Interviewer: Which two sequences do we start from?

Designer: The target is peptidyl-tRNA hydrolase, and the binder is an antibody Fv, one heavy-chain and one light-chain variable domain, each numbered straight along its sequence.

Target: MKKMYIAINSDLNMSPGKVGAQVAHAVYDYLYNKILDTVSCSYETEIIAHELIDLKCDLTSFKNNGDTICILKAKEAQLLKFKEKGYLTIVDRGLTEIPKNSITCVNLGIFNEDEIPSTIKRLRLY
Starting design: VH: QVQLVQSGAEVKKPGSSVKVSCKASGGSSSYSAVSWVRQAPGQGLEWMGSIELRNLKTNYAQKFQGRVTITADESTSTAYMELSSLRSEDTAVYYCARSYKRILIHWGQGTLVTVSS VL: DIQMTQSPSSVSASVGDRVTITCRASQGIGRELNWYQQKPGKAPKLLIYAARYLRSGVPSRFSGSGSGTDFTLTISSLQPEDFATYYCQQGFEGVTFGQGTKVEIK

Folding the sequences together gives this model.
């Protein structure tokens, strides 16, 4: 059964409403990027088709597990390392209660509960 | 069909730099990346880094951070890898590969770089 | 970095044999595992991507399986053109290759 994992920047003082909005951005942008980037790419159409099949299976498993989202926390330095590794990061442009261009959270992806990568496993719950 | 043609073999002295080119023909580039992989004589494959063609964002293996620079020129469909402060252990065949989400799909023919005093 | 360990490092086999190569990741990588074939003096060639899908033009005697940390490449009936070195590669975080498995004629 698959869950989605999102890490919140623990070095920021975000209100509950702000955290909720940032998590919503992380979920939406994850799905948007997975779907749009995949369907917009014309490079290697067979590989794209197989990626869409796998994405459908992953999303179906996630939905069948009740759309479960695990909210974790991590220090900014850890989130920057995730960003450099290509994970989806949410950046606030500074029009709110936190500094401009702050990294607020990272969407770590969807995983089986028993196959969670060690880097995610080490993160504490928010 | 995507074809990648690399620049020719080079002989370099220790302490110098080398810049290898990789010219692509065929295929769209906007959602792909170019990766650079080297192989020392008799050894396995070692990833050096990549450049995403959509946004020119680079990613480097930590071993090469500070010595490698990867660039791309969209107008000529050419990617470049420059390795500085060369040592004898940098003697290898250097491959470029066009990739999608870190799947290295199409490979250049390889460029032998020999570093000797 | 995620380490990829292939086993065995080499295998001696005859035409028609079934060959199995394994690849283990130091942490979970989902299905982001690719397999390459390399013949002497040639660039690597993509065989299998996303752990299980054959690249177009790759013979059906090749198959891949696995998820998480343990992955397998199988050649169901070895042919003369299959004597080569095989590499696994993770694409989950950065790119890391296994050390290679050389398939030799017995």
């Amino acid at each position: 059964m698959k869950k989605m994992y999102i890490a919140i920047n623990s070095d920021l003082n975000m209100s509950p409403g702000k955290v909720g909005a940032q998590v919503a951005h992380a979920v939406y942008d994850y799905l948007y990027n997975k779907i749009l980037d995949t369907v917009s790419c014309s490079y290697e159409t067979e590989i794209i088709a197989h990626e869409l099949i796998d994405l459908k299976c992953d999303l179906t498993s996630f939905k069948n597990n009740g759309d479960t989202i695990c909210i974790l926390k991590a220090k900014e330095a850890q989130l920057l390392k995730f960003k450099e590794k290509g994970y989806l990061t949410i950046v606030d442009r500074g029009l709110t209660e936190i500094p401009k261009n702050s990294i607020t959270c990272v969407n770590l992806g969807i995983f089986n509960e028993d196959e969670i990568p060690s880097t995610i496993k080490r993160l504490r719950l928010y | 069909q995507v074809q990648l043609v690399q620049s020719g073999a080079e002989v370099k002295k220790p302490g110098s730099s080398v810049k290898v080119s990789c010219k692509a023909s065929g295929g769209s580039s906007s959602y792909s990346a170019v990766s650079w992989v080297r192989q020392a004589p008799g050894q396995g494959l070692e990833w050096m880094g990549s450049i995403e063609l959509r946004n020119l964002k680079t990613n480097y293996a930590q071993k090469f951070q500070g010595r490698v620079t990867i660039t791309a020129d969209e107008s000529t469909s050419t990617a470049y890898m420059e390795l500085s402060s060369l040592r004898s252990e940098d003697t290898a065949v250097y491959y470029c590969a066009r990739s999608y989400k870190r799947i290295l799909i199409h490979w250049g023919q390889g460029t032998l770089v020999t570093v000797s005093s | 970095d995620i380490q990829m360990t292939q086993s065995p490092s080499s295998v001696s086999a005859s035409v028609g044999d079934r060959v199995t190569i394994t690849c283990r990741a130091s942490q979970g990588i989902g299905r982001e595992l690719n397999w390459y074939q390399q013949k002497p003096g040639k660039a690597p060639k993509l065989l299998i991507y996303a752990a299980r899908y054959l690249r177009s033009g790759v013979p059906s005697r090749f198959s891949g399986s696995g998820s998480g940390t343990d992955f397998t490449l199988t050649i169901s009936s070895l042919q003369p053109e299959d004597f080569a070195t095989y590499y696994c590669q993770q694409g989950f975080e950065g790119v890391t290759f296994g050390q290679g498995t050389k398939v030799e004629i017995k």

Interviewer: What does the binding site look like?

Designer: It mixes charge with grease. The target offers acids (Glu44, Glu51, Asp54, Asp58), a lysine (Lys85), and hydrophobic or aromatic surface at Tyr43, Ile47, Phe111 and Pro117. In the starting model, heavy-chain Tyr100 packs among Cys41, Tyr43, Ile47 and Ile48, while light-chain arginines face the acids. All structures here are predicted, and every verdict on binding comes from scoring those modelled interfaces, not from measurement. The parent sequence is the best design so far, beginning with this one.

Interviewer: Take heavy-chain Ser99 to Asp with light-chain Arg31 to Tyr and Tyr49 to Phe. How does that design fare?

Designer: It is a large predicted loss, so the parent sequence stays. In the parent, light-chain Arg31, in CDR-L1, forms salt bridges with target Asp54 and Asp58, and Tyr49 packs on Ile47 and His50 and hydrogen-bonds to His50. Ser99 only grazes Tyr43. The new pose is too uncertain to show replacement contacts. A likely factor is that Tyr31 has no positive charge to offer the two acids.

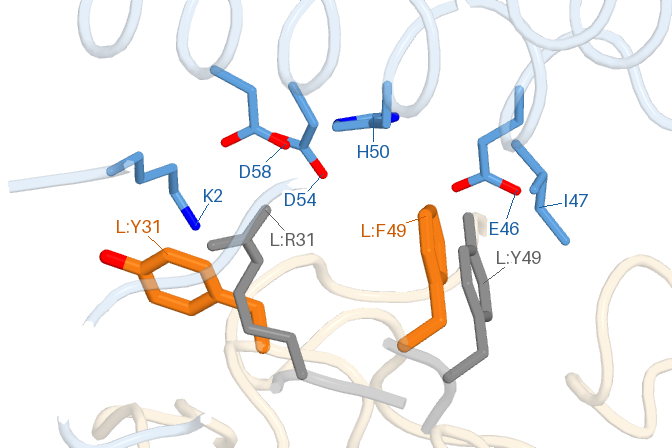
Light-chain Tyr49 to Phe and Arg31 to Tyr, old side chains gray and new ones orange, near target Asp54, Asp58 and His50 in blue. Dashes in these pictures mark polar contacts in a single prediction; the discussion ignores those that don't recur across predictions.

Interviewer: And heavy-chain Tyr31 to Phe with light-chain Arg52 to Gly?

Designer: This design comes out far behind in the prediction, and the parent sequence is unchanged. Heavy-chain Tyr31, in CDR-H1, packs on target Ser40 and Cys41; light-chain Arg52, in CDR-L2, has a salt bridge with Asp54. The model doesn't place the variant reliably. Glycine has no side chain to pair with Asp54, which probably hurts, though the Phe swap could contribute.

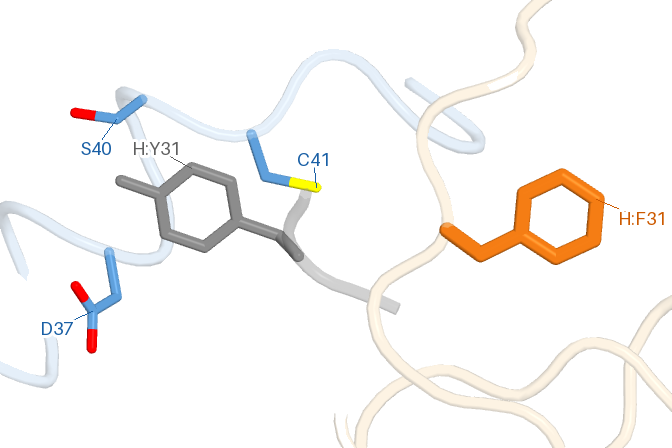
Heavy-chain Tyr31 to Phe, laid onto the earlier design's pose, near target Ser40 and Cys41.

Interviewer: What about light-chain Gly28 to Asn and Arg52 to Leu?

Designer: Predicted affinity decreases sharply, so neither swap is kept. Gly28, in CDR-L1, sits lightly against target Glu115 and Pro117, and Arg52 again supplies the salt bridge to Asp54. No dependable new contacts can be read. Leucine fills space but is uncharged, so it presumably can't replace that salt bridge.

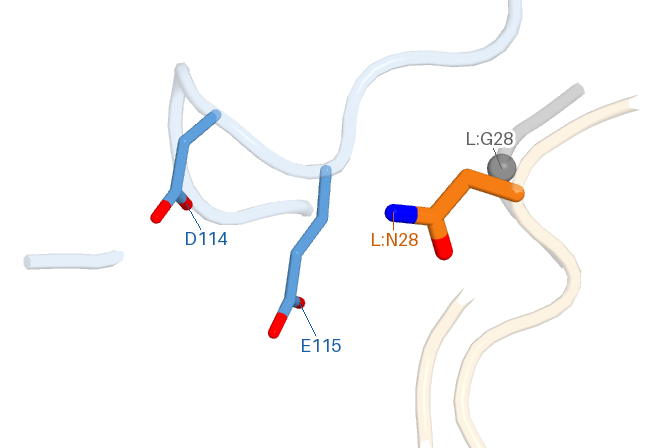
Light-chain Gly28 to Asn, near target Asp114 and Glu115.

Interviewer: Now light-chain Tyr49 to Gln and Phe92 to Ala.

Designer: By the score this design is far inferior, and the parent sequence holds. Tyr49, a framework residue, packs on target Ile47 and His50; Phe92, in CDR-L3, packs on Phe111 and Pro117. The predicted complex is too unsure to show what follows. Both swaps remove an aromatic ring from a hydrophobic contact, a plausible cause that can't be split between them.

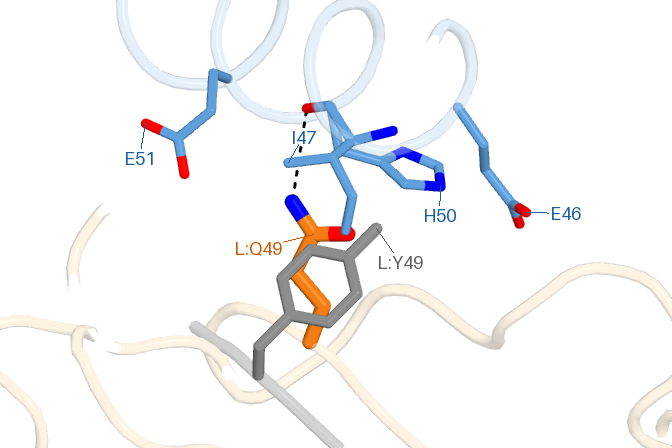
Light-chain Tyr49 to Gln, near target Ile47 and His50.

Interviewer: Next, light-chain Arg31 to Lys, Arg55 to Phe and Glu93 to Asp.

Designer: That is computed to be strongly unfavorable; nothing carries forward. Arg31 pairs with target Asp54 and Asp58, Arg55 with Glu44, and Glu93, in CDR-L3, with Lys85 while also hydrogen-bonding to Tyr87. The new contacts can't be trusted. Lys31 and Asp93 keep their charges, but Phe55 does not, so a lost pairing with Glu44 may matter.

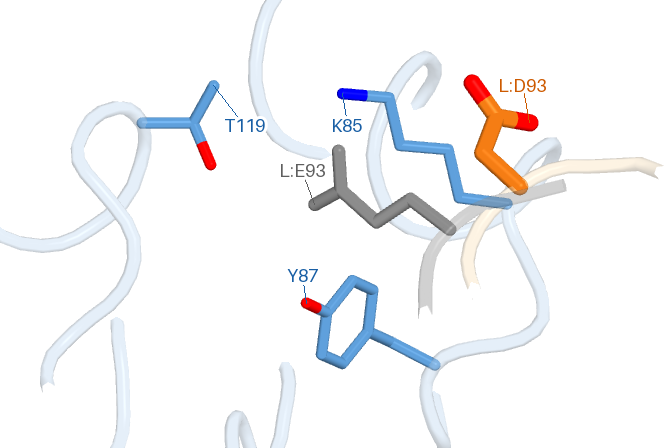
Light-chain Glu93 to Asp, near target Lys85 and Tyr87.

Interviewer: Heavy-chain Arg98 to Gln with light-chain Tyr53 to Phe?

Designer: A predicted loss, plain rather than large, and the parent sequence stays. Here the contacts are readable. Heavy-chain Gln98, in CDR-H3, still packs on target Tyr43 and adds a hydrogen bond to it. Light-chain Phe53, in CDR-L2, keeps its packing on His50 and Asp54 and reaches Ile53, but loses Tyr53's hydrogen bond to Asp54. Heavy-chain Tyr100 and Ile105 also lose packing on Tyr43. The missing hydroxyl probably costs something, though the two swaps aren't separated.

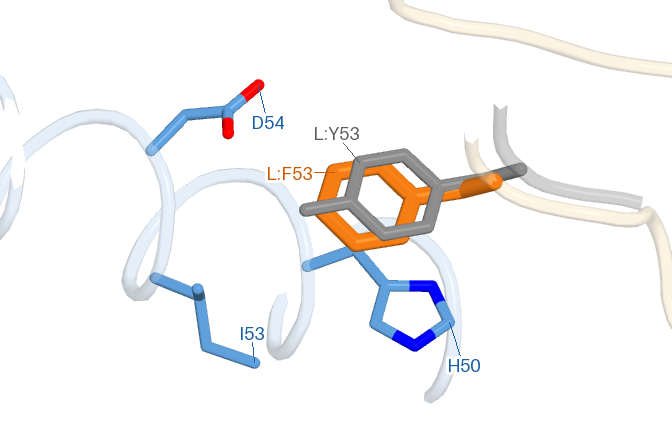
Light-chain Tyr53 to Phe, near target His50, Ile53 and Asp54.

Interviewer: Heavy-chain Tyr100 to Trp, with light-chain Arg52 to Phe and Tyr53 to Met?

Designer: It falls far behind in the prediction, and all three swaps are dropped. Tyr100, in CDR-H3, packs on a broad patch of the target and hydrogen-bonds to Glu51. Arg52 and Tyr53 both engage Asp54, by salt bridge and hydrogen bond. The variant's pose is unclear. Phe52 and Met53 offer Asp54 neither charge nor hydroxyl, a likely weakness; Trp100 can't be judged from this mixture.

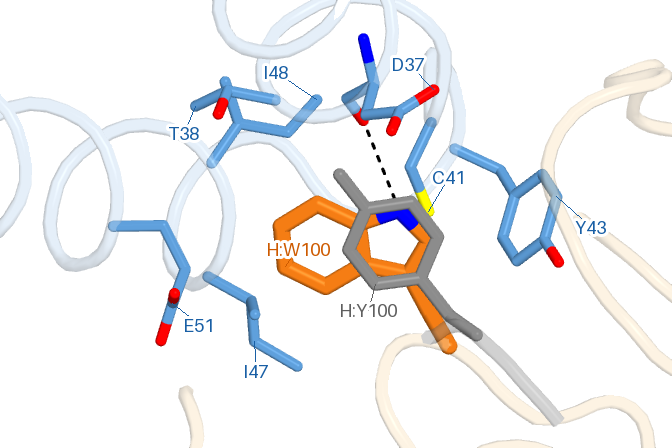
Heavy-chain Tyr100 to Trp, near target Cys41, Tyr43, Ile47, Ile48 and Glu51.

Interviewer: Heavy-chain Ile103 to Thr and light-chain Tyr49 to Trp?

Designer: Another large predicted loss, leaving the parent sequence as it is. Heavy-chain Ile103 lies at the edge of the interface, just reaching target Ile47, while light-chain Tyr49 packs on Ile47 and His50. The model gives no firm view of either replacement. Trp49 is still aromatic but bulkier, so it may fit poorly; that remains a guess.

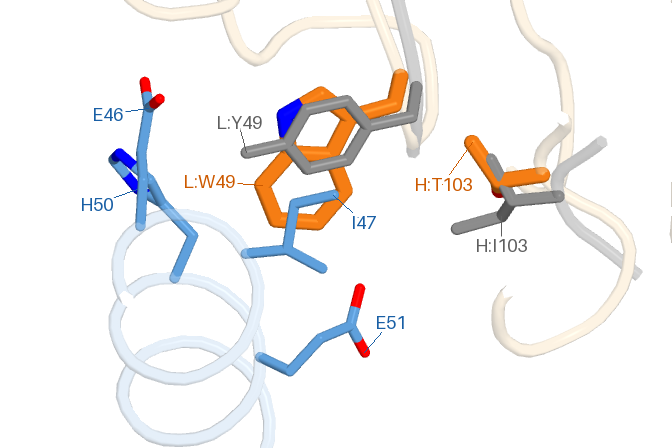
Light-chain Tyr49 to Trp and heavy-chain Ile103 to Thr, near target Ile47 and His50.

Interviewer: Heavy-chain Arg98 to Lys, with light-chain Tyr53 to Phe and Leu54 to Tyr?

Designer: Predicted affinity drops steeply, and the parent sequence survives. Arg98 packs on target Tyr43, Tyr53 contacts His50 and Asp54, and Leu54 merely skims Glu46. This time the pose can't be relied on, whereas Phe53 alongside Gln98 left a readable one. Phe53 therefore doesn't account for the whole fall by itself; Lys98, the larger Tyr54 or the combination may add to it.

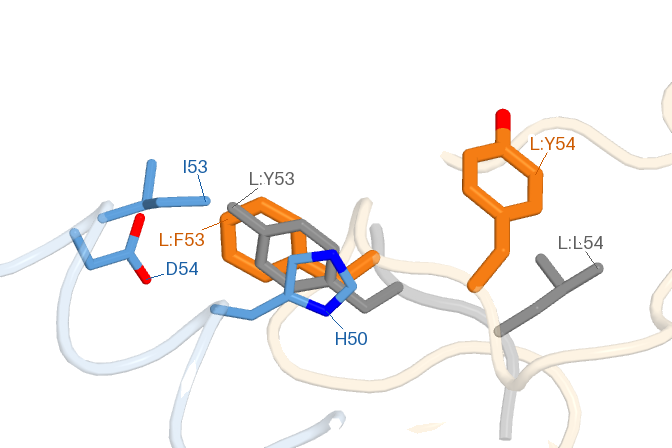
Light-chain Tyr53 to Phe and Leu54 to Tyr, near target His50, Ile53 and Asp54.

Interviewer: Heavy-chain Tyr100 to Trp, now with light-chain Ile29 to Val and Phe92 to Leu?

Designer: This design comes out ahead in the prediction, and all three swaps enter the parent sequence. Trp100 keeps the whole packing patch on the target but gives up the hydrogen bond to Glu51. Leu92 still packs on Phe111 and Pro117. In CDR-L1, Val29 and Gly30 gain backbone-to-backbone hydrogen bonds with Glu115. Broad aromatic packing plus the new backbone bonds may outweigh the lost one, but no single swap can claim the gain.

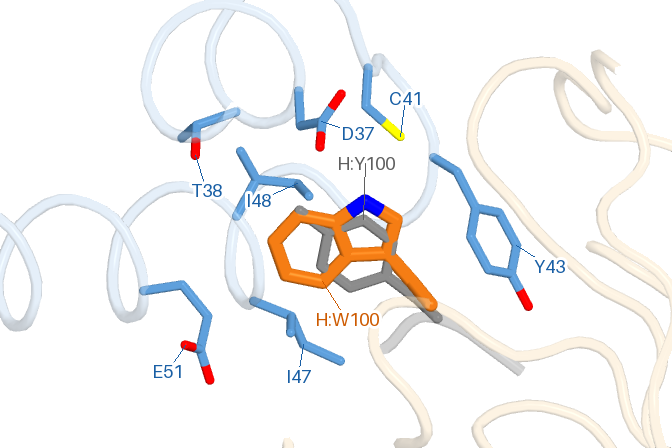
Heavy-chain Tyr100 to Trp, near target Cys41, Tyr43, Ile47, Ile48 and Glu51.

Interviewer: Light-chain Gly30 to Ala and Arg55 to Lys?

Designer: The pair is computed to be favorable, and both swaps join the parent sequence. Ala30 keeps the backbone bond to target Glu115 and newly packs on Phe111 and Glu115. Lys55 packs on Ile47 in place of Arg55's salt bridge with Glu44. The small nonpolar group of Ala30 plausibly helps against Phe111, though the two effects aren't isolated.

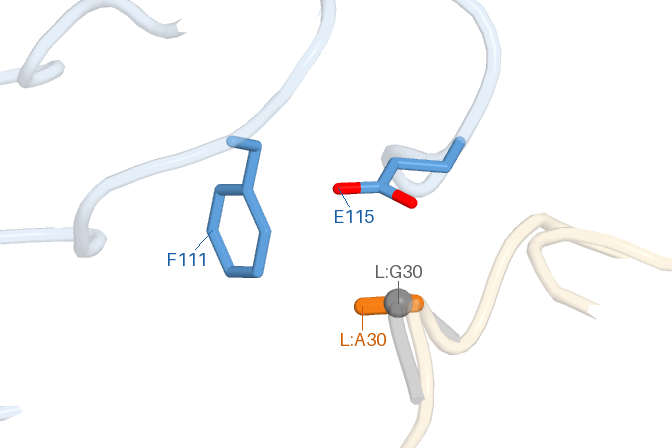
Light-chain Gly30 to Ala, near target Phe111 and Glu115.

Interviewer: Heavy-chain Ser99 to Gly with light-chain Leu33 to Val?

Designer: The prediction is essentially level, so the parent sequence is kept. Ser99 scarcely meets target Tyr43, and Gly99 has no lasting contact; position 33 touches nothing on the target before or after. Heavy-chain Trp100 picks up a hydrogen bond to Glu51. With so little contact at either changed position, a flat result is unsurprising.

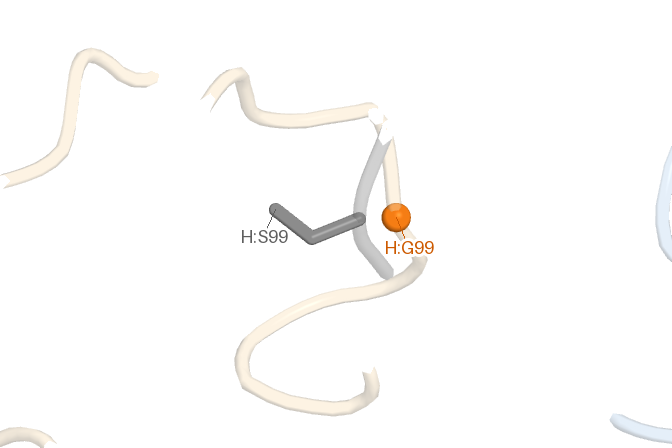
Heavy-chain Ser99 to Gly, with no target residue close enough to be drawn.

Interviewer: Heavy-chain Lys57 to Thr and light-chain Glu32 to Tyr?

Designer: A predicted gain, and both swaps are carried forward. Position 57, in CDR-H2, has no steady target contact with either residue. Light-chain Glu32, in CDR-L1, has none either, but Tyr32 comes lightly against target Lys34 and Phe111. Light-chain Ser67 also gains a hydrogen bond to Glu115. An aromatic ring near Phe111 may help, but these contacts are thin support for the gain.

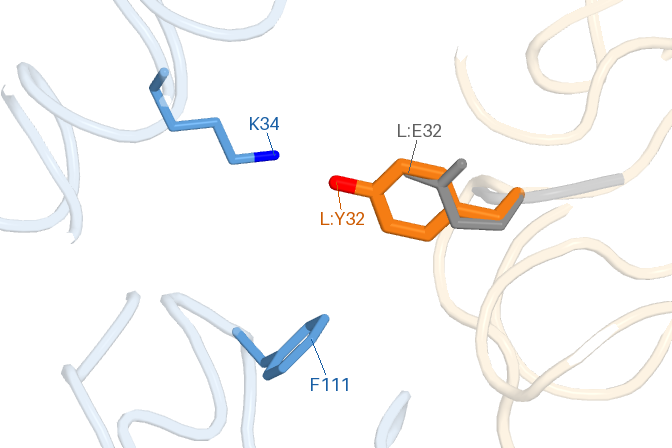
Light-chain Glu32 to Tyr, near target Lys34 and Phe111.

Interviewer: Heavy-chain Arg54 to Gly with light-chain Gly28 to Arg?

Designer: This one is far inferior by the score, and the parent sequence stands. Heavy-chain Arg54, in CDR-H2, has a salt bridge with target Asp37; Gly54 has no steady contact. Light-chain Arg28 packs on Asp114 and Glu115 and hydrogen-bonds to Asp114's backbone. Elsewhere, Arg102 loses its bond to Lys85's backbone. The new contacts apparently don't repay the lost charge pairing and its neighbors.

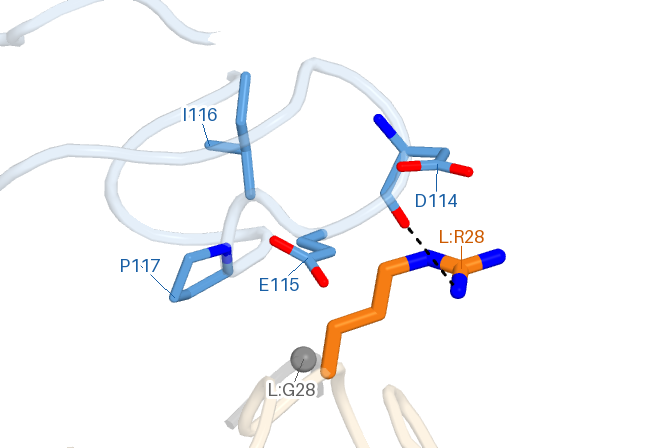
Light-chain Gly28 to Arg, near target Asp114, Glu115, Ile116 and Pro117.

Interviewer: Heavy-chain Ile105 to Ala, with light-chain Gly28 to Pro and Glu93 to Ala?

Designer: Predicted affinity falls a long way, and none of the three is kept. Ala105 holds on to target Tyr43, adding a backbone hydrogen bond, but loses packing on Glu44 and Ile47. Pro28 packs on Glu115, Ile116 and Pro117. Ala93 still packs on Lys85 and Tyr87 but loses the salt bridge and hydrogen bond. Less hydrophobic bulk at 105 and no charge at 93 probably both hurt.

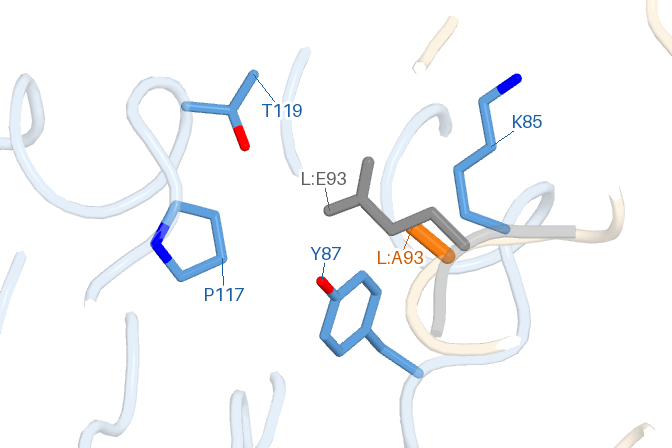
Light-chain Glu93 to Ala, near target Lys85, Tyr87 and Pro117.

Interviewer: Heavy-chain Ser99 to Gly with light-chain Tyr32 to Glu?

Designer: It is a plain predicted loss, and the parent sequence remains. Gly99 still just meets target Tyr43, while Glu32 loses Tyr32's light contact with Lys34 and Phe111. Heavy-chain Tyr31 and Ser32 also lose some packing. Since Gly99 was neutral beside Val33, suspicion leans toward Glu32, but the contacts don't settle it.

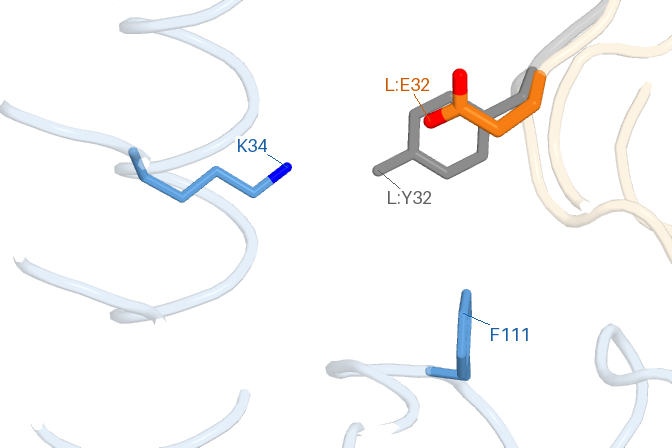
Light-chain Tyr32 to Glu, near target Lys34 and Phe111.

Interviewer: So which sequence is the overall best?

Designer: The one with heavy-chain Trp100 and Thr57 and light-chain Val29, Ala30, Tyr32, Lys55 and Leu92. It is predicted to be far better than the starting design, with a confident modelled interface. In it, Lys55 both packs on target Ile47 and pairs with Glu44.

Final design: VH: QVQLVQSGAEVKKPGSSVKVSCKASGGSSSYSAVSWVRQAPGQGLEWMGSIELRNLTTNYAQKFQGRVTITADESTSTAYMELSSLRSEDTAVYYCARSWKRILIHWGQGTLVTVSS VL: DIQMTQSPSSVSASVGDRVTITCRASQGVARYLNWYQQKPGKAPKLLIYAARYLKSGVPSRFSGSGSGTDFTLTISSLQPEDFATYYCQQGLEGVTFGQGTKVEIK

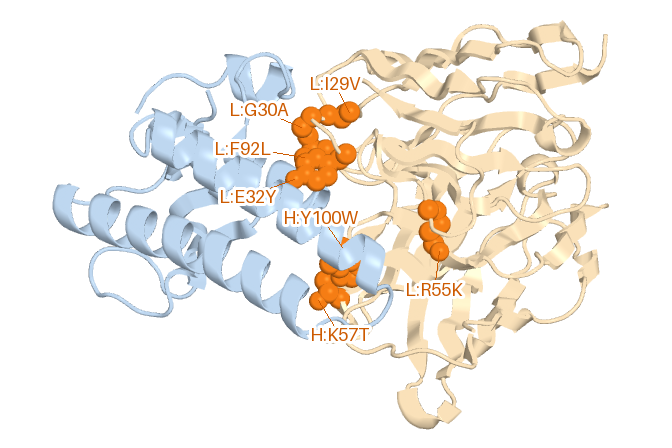
The whole final complex, target pale blue and binder pale orange, with the side chains that differ from the start as orange spheres.

Interviewer: What does this target want from a binder?

Designer: The predictions favor positive charge facing its acids: heavy-chain Arg54 toward Asp37, and light-chain Arg31 and Arg52 toward Asp54. Every swap tried at those three positions sits in a much weaker design, even Arg31 to Lys, though always with companions. Position 55 tolerates Lys; Phe there appears only in a poor design. Light-chain Glu93 suits Lys85, and neither Asp nor Ala appears in a successful design.

For the greasy surface, they favor a broad aromatic at heavy-chain 100, a bulky hydrophobic at 105, and Phe or Leu rather than Ala at light-chain 92. Tyr looks best at light-chain 49 and 53, where ring and hydroxyl both meet the target. Small Ala30, beside Glu115 and Phe111, also belongs to a favored design.

What to avoid, on this evidence, is stripping charge from the salt bridges, shrinking the hydrophobic contacts, or replacing light-chain Gly28, where Asn, Arg and Pro all accompany large losses. Because swaps came in groups, these are leanings, not proofs, and whether any design truly binds is unknown.